# Minibinder mutations against a Methanosarcinaceae peroxide operon regulator

The target was a peroxide operon regulator from Methanosarcinaceae, possibly a single domain of the full protein. The site centred on a helix near its N-terminus, where methionines sit among charged residues, and took in neighbouring helices and loops.

Target sequence: MIKRNTVQKMKIMEYLMNTKSHPTAEAVYAVVSKDIPTISLSTVYRNLNTMAEDGEILKFEVGNEAHFDADISFHHHVYCKICKGVFDLHDREIADYIKNNAKIPNFKIESTNLIFVGKCCDCIPQEEVVQNTQAAPDAAPEIYGGLN

Starting 94-residue minibinder: MTKEEKIEKAKQFAIRMARIFKKDGVEIIYSLLSEEELKKKSDDAPIVVLIKVNGKTYGFELGSPSALPVVISEEDGDEFTVEFDGEKYKFRKR

The two are predicted to dock like this:
């Protein structure tokens, strides 16, 4: 007999590998609960945290929430403060510079998480001059795969 | 998604799940479409990842709305048959 938690983890990983939205646990729950109506949000949280602790997915904090990413390769993220979107940043020059130049004496780097925070083009017209947050047209100049 | 992209995703899924379940004694075997299914023009054929638990083999269909494992109908050496929506599909172990 196949265990319930085996099916739960398989459905969670399947969703994570097929999305680029960098979902929160609540977003994962909203999708997985359609296929597993008996699953609880706490079960989704536990599975996500366990898989992240085991290094099988990436967990990072942004916008006061944990986000999860099935792509554990070395890459970075962009966060829009307005729409709360999280997108992949695949800038080779930035990645190569960090990889080749992040040398800290007497320290073993286990992970690096670079997040650019700003406002995407679709959100910029919402800002007014009184708020002193400038609506820049290209807040995230190179974003691959995040919104497609 | 092309068949080749589906096959590669199935391989990566199986590898990832095998690492996750290593402590639980669950053997994850991925399977690709059989040679007969590969000849079909359609990219809608199911992709099934095999899971062996206590000597029994189950199929997990990627993209299925069902949470229940697909029951393996027949197993003959490297070939096995899975029934989906009343149709039978033959698969070959990698």
């Amino acid at each position: 007999m196949i265990k319930r938690n085996t099916v739960q983890k398989m459905k969670i990983m399947e969703y994570l590998m097929n999305t680029k939205s960098h979902p929160t646990a609540e977003a994962v729950y909203a999708v997985v609960s359609k296929d597993i109506p008996t699953i609880s949000l706490s079960t989704v949280y536990r599975n996500l945290n366990t898989m992240a602790e085991d290094g099988e997915i990436l967990k990072f904090e942004v916008g006061n929430e944990a986000h999860f990413d099935a792509d554990i390769s070395f890459h970075h993220h962009v966060y829009c403060k307005i729409c709360k979107g999280v997108f992949d940043l695949h800038d080779r020059e930035i990645a190569d510079y960090i990889k080749n130049n992040a040398k800290i004496p007497n320290f073993k780097i286990e992970s690096t998480n670079l997040i650019f925070v700003g406002k995407c083009c679709d959100c910029i017209p919402q800002e007014e001059v009184v708020q002193n947050t400038q609506a820049a047209p290209d807040a995230a100049p190179e974003i691959y795969g995040g919104l497609n | 998604m092309t068949k080749e992209e589906k096959i590669e995703k199935a391989k990566q899924f199986a590898i990832r799940m095998a690492r996750i379940f290593k402590k639980d004694g669950v053997e994850i075997i991925y399977s690709l479409l059989s040679e007969e299914e590969l000849k079909k023009k359609s990219d809608d054929a199911p992709i099934v990842v095999l899971i062996k638990v206590n000597g029994k083999t189950y199929g997990f269909e990627l993209g299925s709305p069902s949470a229940l494992p697909v029951v393996i109908s027949e197993e003959d050496g490297d070939e096995f048959t899975v029934e989906f929506d009343g149709e039978k599909y033959k698969f070959r172990k990698r």

All structures and binding changes here were computed, and none was measured in the lab. Each trial mutated the parent sequence, meaning the best binder so far. Residues belong to the binder unless labelled as the target's.

## Trial 1: lysine 9 to leucine, phenylalanine 13 to valine, arginine 16 to lysine

All three sat on the binder's first helix. Lys9 hydrogen-bonded to target Asn18, and Phe13 packed against target Met10, Met13, Glu14 and Met17. Arg16 touched target Met13 and Met17 and hydrogen-bonded to the target backbone at Glu56 and Ala70.

The variant was predicted to bind more weakly and could not be placed reliably. Leucine cannot make side-chain hydrogen bonds and valine fills less space, so several losses may have combined.

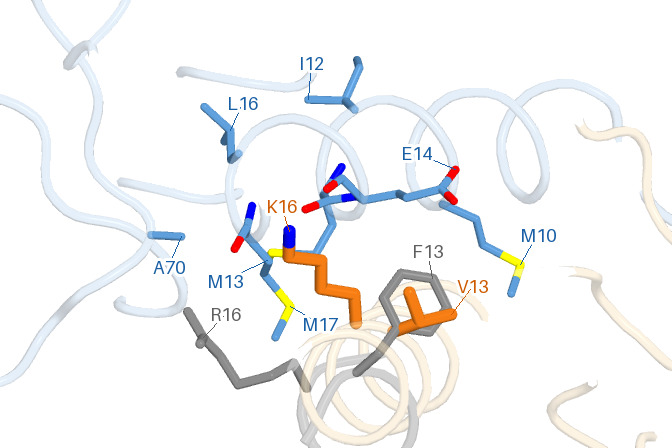
Arginine 16 to lysine and phenylalanine 13 to valine, overlaid on the parent pose near target Met10, Met13, Glu14, Met17 and Ala70, with old side chains gray, new ones orange and target residues blue. Dashes in these pictures mark polar contacts in a single prediction; the text goes by what most predictions agree on, which may be fewer bonds.

## Trial 2: phenylalanine 13 to tyrosine, tyrosine 58 to phenylalanine, proline 65 to serine

Phe13 lay against the target's methionines, Tyr58 on the third strand hydrogen-bonded to the backbone of target Met1, and loop residue Pro65 grazed target Asp35. This combination underperformed in silico, with no dependable pose. A hydroxyl at 13 may have suited its greasy surroundings poorly.

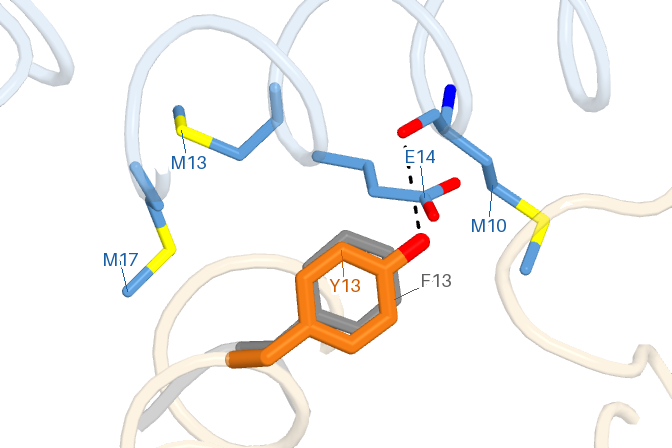
Phenylalanine 13 to tyrosine beside target Met10, Met13, Glu14 and Met17.

## Trial 3: methionine 1 to aspartate, methionine 17 to valine, proline 65 to asparagine

Met17, on the first helix, rested against target Lys9, Met10 and Met13. Met1 had no steady contact, and Pro65 only brushed target Asp35. Predicted binding weakened and the pose became uncertain. Valine is short and favours helices less, so it probably replaced methionine poorly.

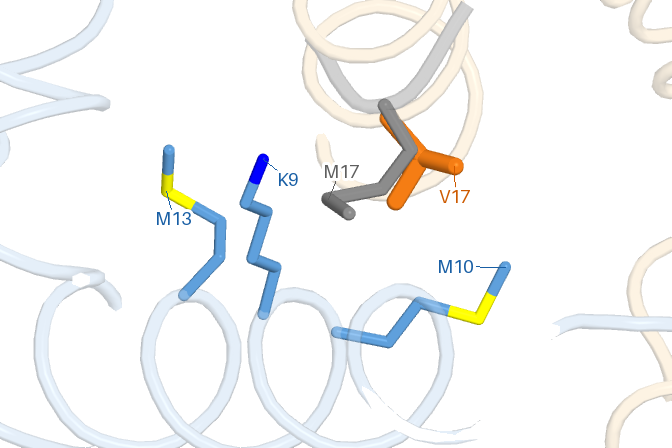
Methionine 17 to valine beside target Lys9, Met10 and Met13.

## Trial 4: phenylalanine 21 to leucine, lysine 56 to glutamate

Phe21, on the first helix, packed against target Thr6, Lys9 and Met10, while Lys56 on the third strand had no lasting partner. The pair was predicted to bind more tightly and became the parent sequence.

Leu21 kept all three contacts, suggesting that a ring was unnecessary. Glu56 added a hydrogen bond to the backbone of target Met1, where a carboxylate could complement the positive N-terminus. Either mutation may have supplied the gain.

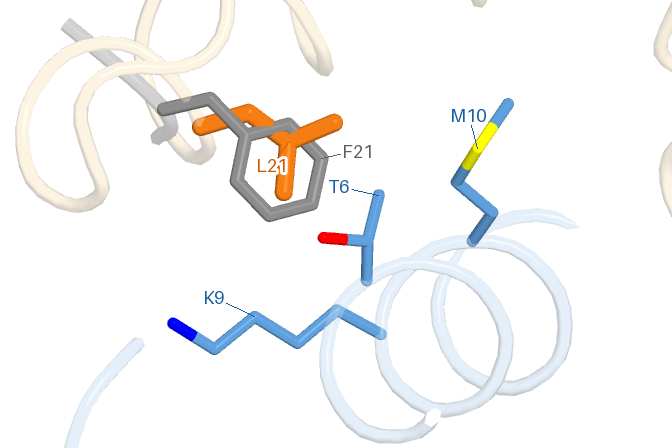
Phenylalanine 21 to leucine beside target Thr6, Lys9 and Met10.

## Trial 5: valine 26 to asparagine, isoleucine 29 to glutamate, lysine 93 to phenylalanine

Loop residue Val26 skimmed target Thr6, while Ile29 and Lys93 made no steady contact. The variant underperformed in silico and had no reliable placement. The contacts did not explain this, though a charge on the first strand at 29 might have disturbed the fold.

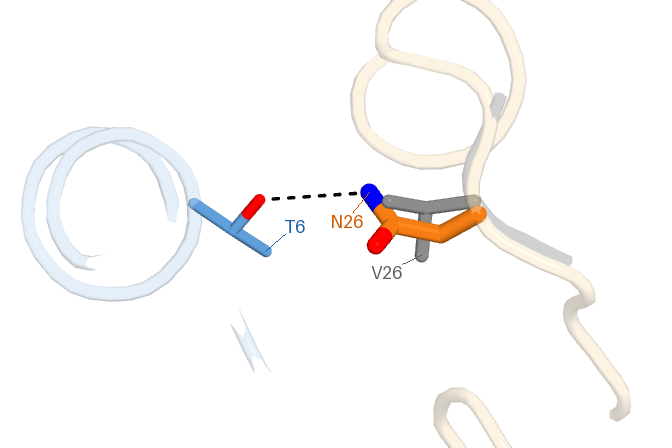
Valine 26 to asparagine near target Thr6.

## Trial 6: arginine 19 to asparagine, valine 26 to serine, phenylalanine 60 to arginine

Helical Arg19 formed a salt bridge with target Glu56, and Val26 grazed target Thr6. Phe60, on the third strand, packed against target Met10 and Lys11. Weaker binding was predicted.

Asn19 hardly reached target Glu56, and Ser26 lost contact. Arg60 still touched target Met10 and paired with target Glu14, but brought its positive charge close to target Lys11. Leu21 also lost packing. The new salt bridge apparently could not offset these costs.

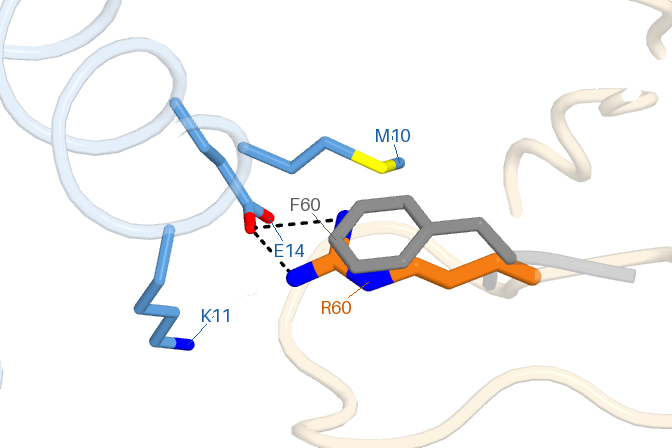
Phenylalanine 60 to arginine beside target Met10, Lys11 and Glu14.

## Trial 7: phenylalanine 13 to leucine, methionine 17 to histidine, phenylalanine 60 to asparagine

All three original residues packed against target Met10 and its neighbours. The variant was predicted to bind far more weakly, without a credible pose. Smaller or more polar side chains probably stripped away much of the hydrophobic contact.

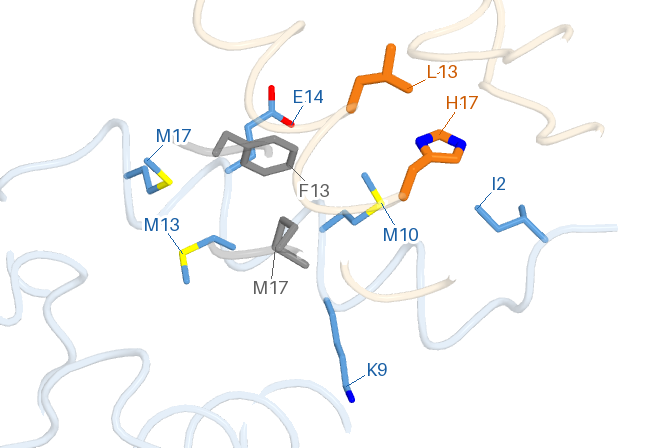
Phenylalanine 13 to leucine and methionine 17 to histidine, overlaid on the parent pose near target Lys9, Met10, Met13, Glu14 and Met17.

## Trial 8: phenylalanine 13 to tyrosine, arginine 16 to methionine, isoleucine 51 to proline

Phe13 and Arg16 shared target Met13 and Met17, and Ile51 on the second strand touched target Ile2 and Met10. This set underperformed badly in silico, leaving the pose unresolved. Methionine cannot reproduce arginine's hydrogen bonds to the target backbone, and proline may have broken the strand.

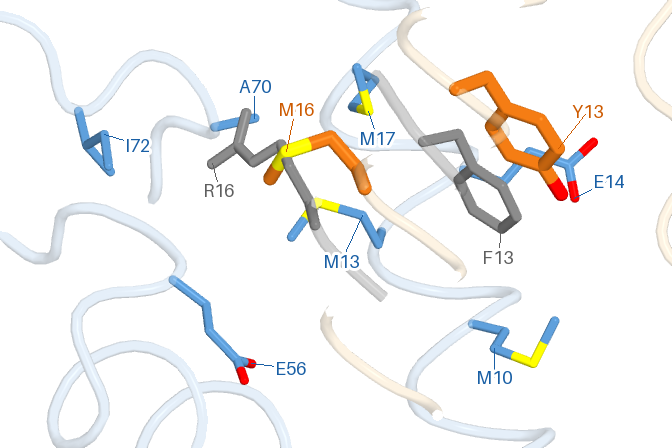
Arginine 16 to methionine and phenylalanine 13 to tyrosine near target Met10, Met13, Met17, Glu56 and Ala70.

## Trial 9: glutamine 12 to lysine, leucine 62 to glutamine

Helical Gln12 brushed target Met17, and Leu62 on the third strand brushed target Glu14. Much weaker binding was predicted, with no trustworthy pose. Such light contacts did not account for the drop; Leu62 may have supported the binder's own core.

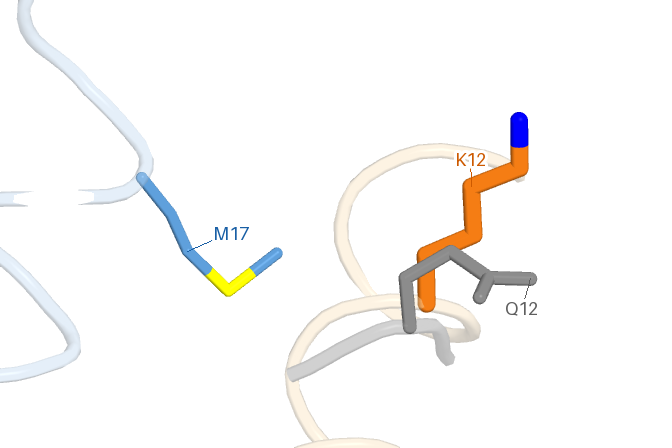
Glutamine 12 to lysine near target Met17.

## Trial 10: isoleucine 51 to lysine, alanine 67 to arginine

Ile51 and loop residue Ala67 both touched target Ile2, and Ile51 also met target Met10. The variant underperformed by a wide margin in silico and found no convincing position. Two long, charged side chains probably suited this nonpolar patch poorly.

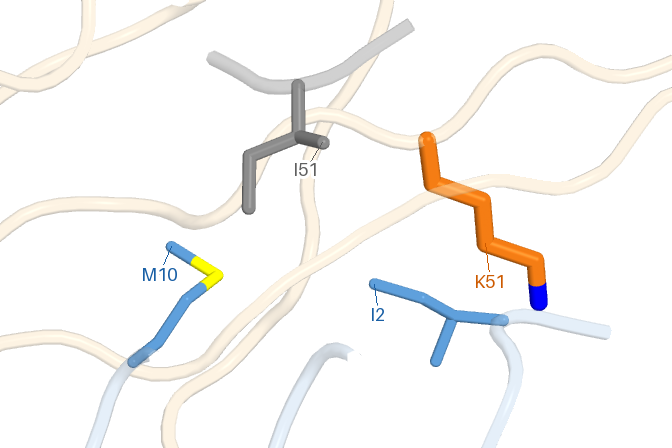
Isoleucine 51 to lysine, overlaid on the parent pose near target Ile2 and Met10.

## Trial 11: phenylalanine 13 to tryptophan, aspartate 24 to tryptophan

Phe13 sat among the target's methionines, and Asp24, at the end of the first helix, formed a salt bridge with target Lys9. Predicted binding fell sharply, and the pose was uncertain. Tryptophan cannot form that salt bridge, and either bulky ring may have crowded the interface.

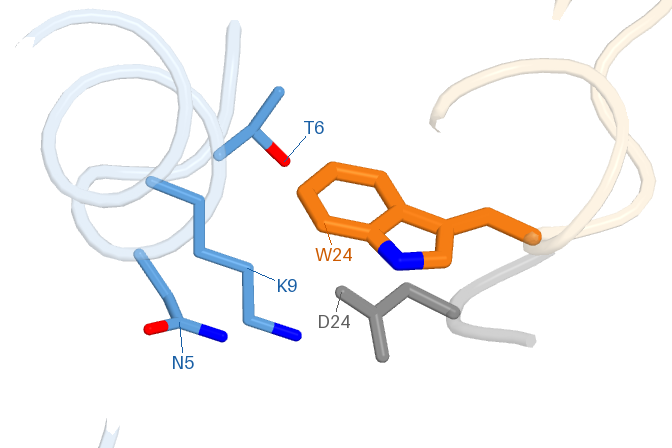
Aspartate 24 to tryptophan, overlaid on the parent pose near target Asn5, Thr6 and Lys9.

## Trial 12: isoleucine 51 to arginine, glutamate 56 to tyrosine

Ile51 packed against target Ile2 and Met10, while Glu56 bonded to the backbone of target Met1. The pair was predicted to bind far more weakly and could not be positioned with confidence. As in trial 10, a charge at 51 was a plausible cause, though losing Glu56 may have contributed.

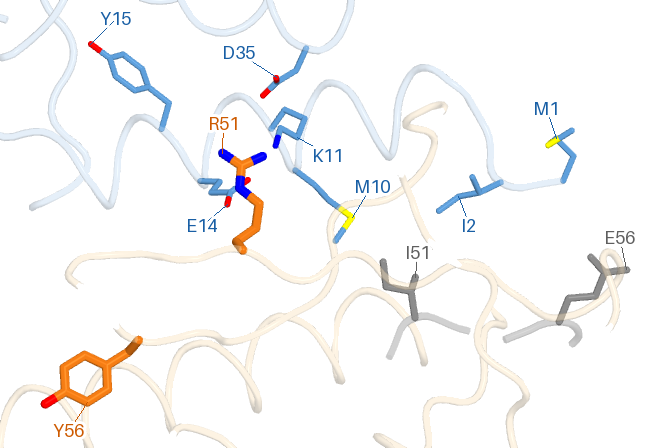
Isoleucine 51 to arginine and glutamate 56 to tyrosine, overlaid on the parent pose near target Met1, Ile2 and Met10.

## Trial 13: threonine 57 to valine, glutamate 61 to leucine, alanine 67 to serine

Thr57 and Glu61, both on the third strand, had no steady target contact, and Ala67 touched target Ile2. This variant far outperformed the parent sequence in silico and replaced it.

Val57 and Ser67 had no lasting partners, but the backbone of Leu61 hydrogen-bonded to target Glu14 and Asn18. Gly63 also bonded to target Asn18, and Tyr58 packed against target Val7 and Met10. A few first-helix contacts were lost, including the bond from Lys9 to target Asn18. Removing a negative charge may have let the strand approach target Glu14, although no mutation was tested alone.

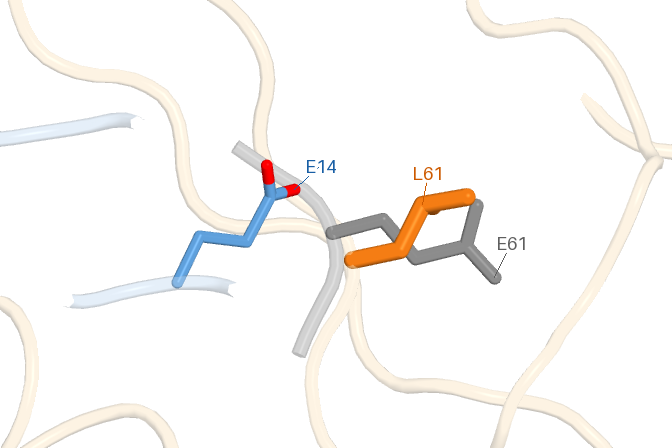
Glutamate 61 to leucine near target Glu14, with the old binder overlaid on the new pose.

## Trial 14: asparagine 54 to lysine, leucine 61 to alanine, valine 71 to threonine

Leu61 held target Glu14 and Asn18 through its backbone. Asn54, in a loop, and Val71, on the fourth strand, had no steady contact. Tighter binding was predicted, making this the new parent sequence.

Ala61 kept both hydrogen bonds, so they evidently did not need leucine's bulk. Lys54 grazed target Met1 and Ile2, and Thr71 made no lasting contact. These small differences left the gain unexplained.

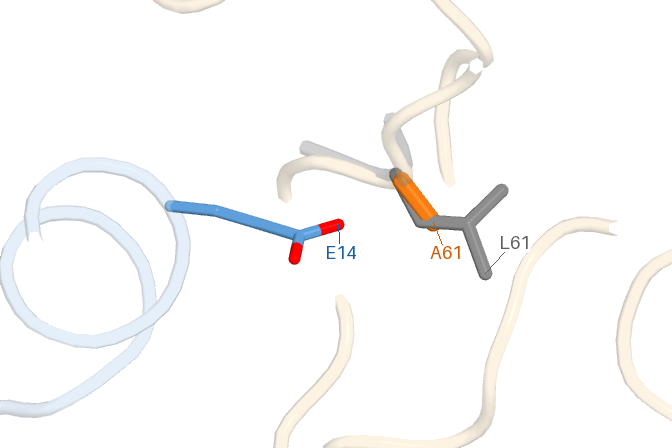
Leucine 61 to alanine near target Glu14.

## Trial 15: alanine 61 to glutamate, serine 67 to alanine, threonine 71 to valine

Ala61 bonded to target Glu14 and Asn18, Ser67 now brushed target Val31 and Asp35, and Thr71 had no partner. Restoring the three starting residues was predicted to weaken binding greatly.

The pose shifted, Glu61 lost its hold, and Tyr58 left target Val7 and Met10. Ala67 only skimmed target Ile2 and Val7. This was consistent with repulsion between Glu61 and target Glu14.

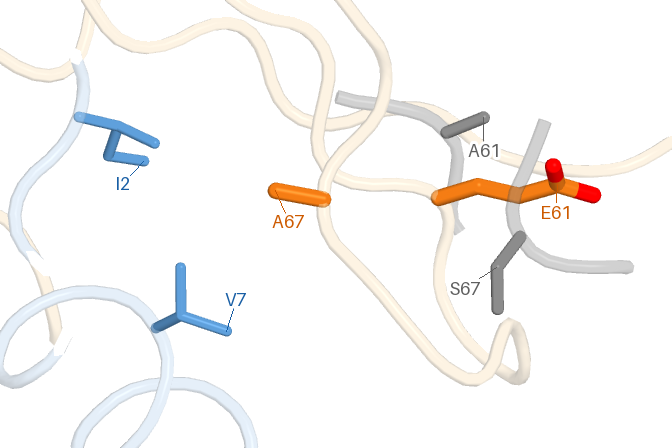
Alanine 61 to glutamate and serine 67 to alanine near target Ile2 and Val7, with the old binder overlaid on the new pose.

## Trial 16: leucine 21 to proline, serine 64 to aspartate, proline 65 to glutamate

Leu21 packed against target Thr6 and Met10, while loop residues Ser64 and Pro65 lightly touched target Asn18. The variant underperformed heavily in silico.

Pro21 kept only target Met10, neither acid held a contact, and Ile20 came away from target Met51 and Glu56. Proline probably distorted the helix, and the acids may have been unwelcome near target Glu14.

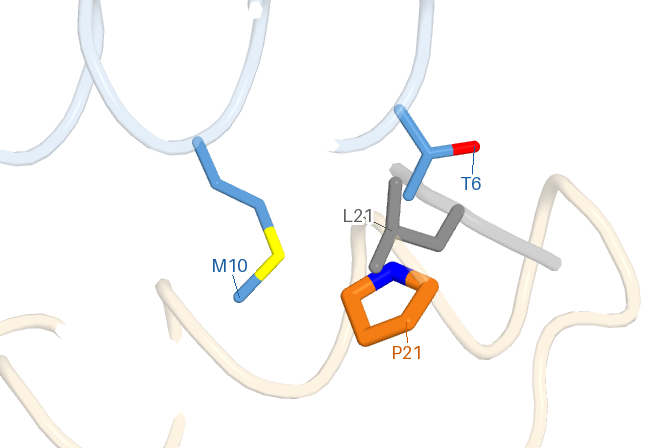
Leucine 21 to proline beside target Thr6 and Met10.

## Trial 17: isoleucine 51 to glutamate, serine 67 to glycine

Ile51 rested on target Met10, and Ser67 grazed target Val31 and Asp35. The prediction was for much weaker binding.

In a shifted pose, Glu51 only brushed target Ile2, Lys3 and Thr6, and Gly67 had no steady contact. Ile20, Leu21 and Tyr58 each lost packing. Position 51 thus appeared to tolerate neither sign of charge.

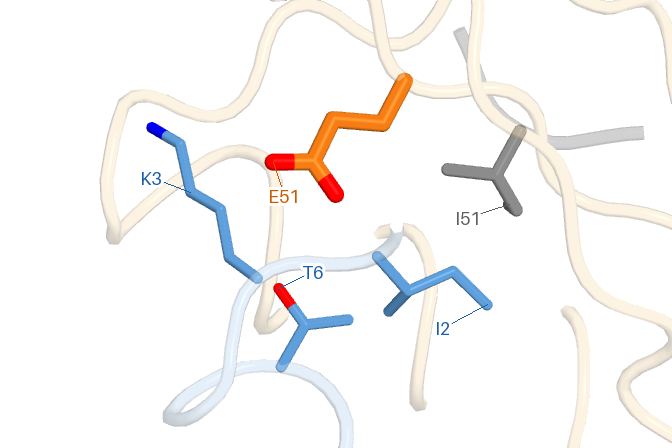
Isoleucine 51 to glutamate near target Ile2, Lys3 and Thr6, with the old binder overlaid on the new pose.

## Trial 18: tyrosine 58 to glutamate, alanine 61 to glutamate, proline 65 to leucine

Tyr58 covered target Val7 and Met10, Ala61 bonded to target Glu14 and Asn18, and Pro65 skimmed target Asn18. In silico, this variant fell far below the parent sequence.

Glu58 instead packed against target Met1 and Ile2 and bonded to their backbone, while Leu65 grazed target Lys11. Glu61 again made no steady contact, Phe60 left target Glu14, and Gly63 released target Asn18. The added acids probably pushed the strand off the target helix.

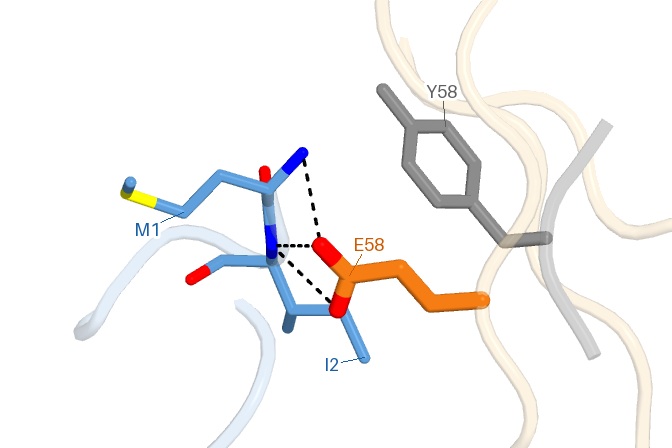
Tyrosine 58 to glutamate near target Met1 and Ile2, with the old binder overlaid on the new pose.

## The best design and what the target wants

The best design came from trial 14 and carried Leu21, Lys54, Glu56, Val57, Ala61, Ser67 and Thr71. It was predicted to bind far more tightly than the start, with a confidently modelled interface.

Final sequence: MTKEEKIEKAKQFAIRMARILKKDGVEIIYSLLSEEELKKKSDDAPIVVLIKVKGEVYGFALGSPSSLPVTISEEDGDEFTVEFDGEKYKFRKR

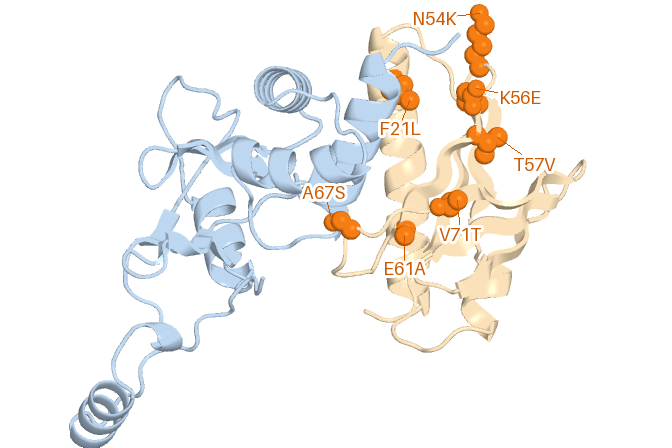
The final complex, with the target pale blue, the binder pale orange and side chains that differ from the start as orange spheres.

Because mutations always came in groups, each position's preference remains an inference. The predictions favor a hydrophobic face over target Met10, Met13 and Met17, built from Phe13, Met17, Leu21, Ile51, Tyr58 and Phe60, with Ile20 against target Met51. Every variant that replaced Phe13 or Ile51 underperformed.

Around that face, they favor Arg16 bonding to the target backbone, Arg19 pairing with target Glu56, and Asp24 pairing with target Lys9. An uncharged residue at 61, either leucine or alanine, appears to let the backbone at 61 and 63 reach target Glu14 and Asn18. They disfavor glutamate at 61, charges at 51, 58 or 60, and proline within the contacting helix or strands.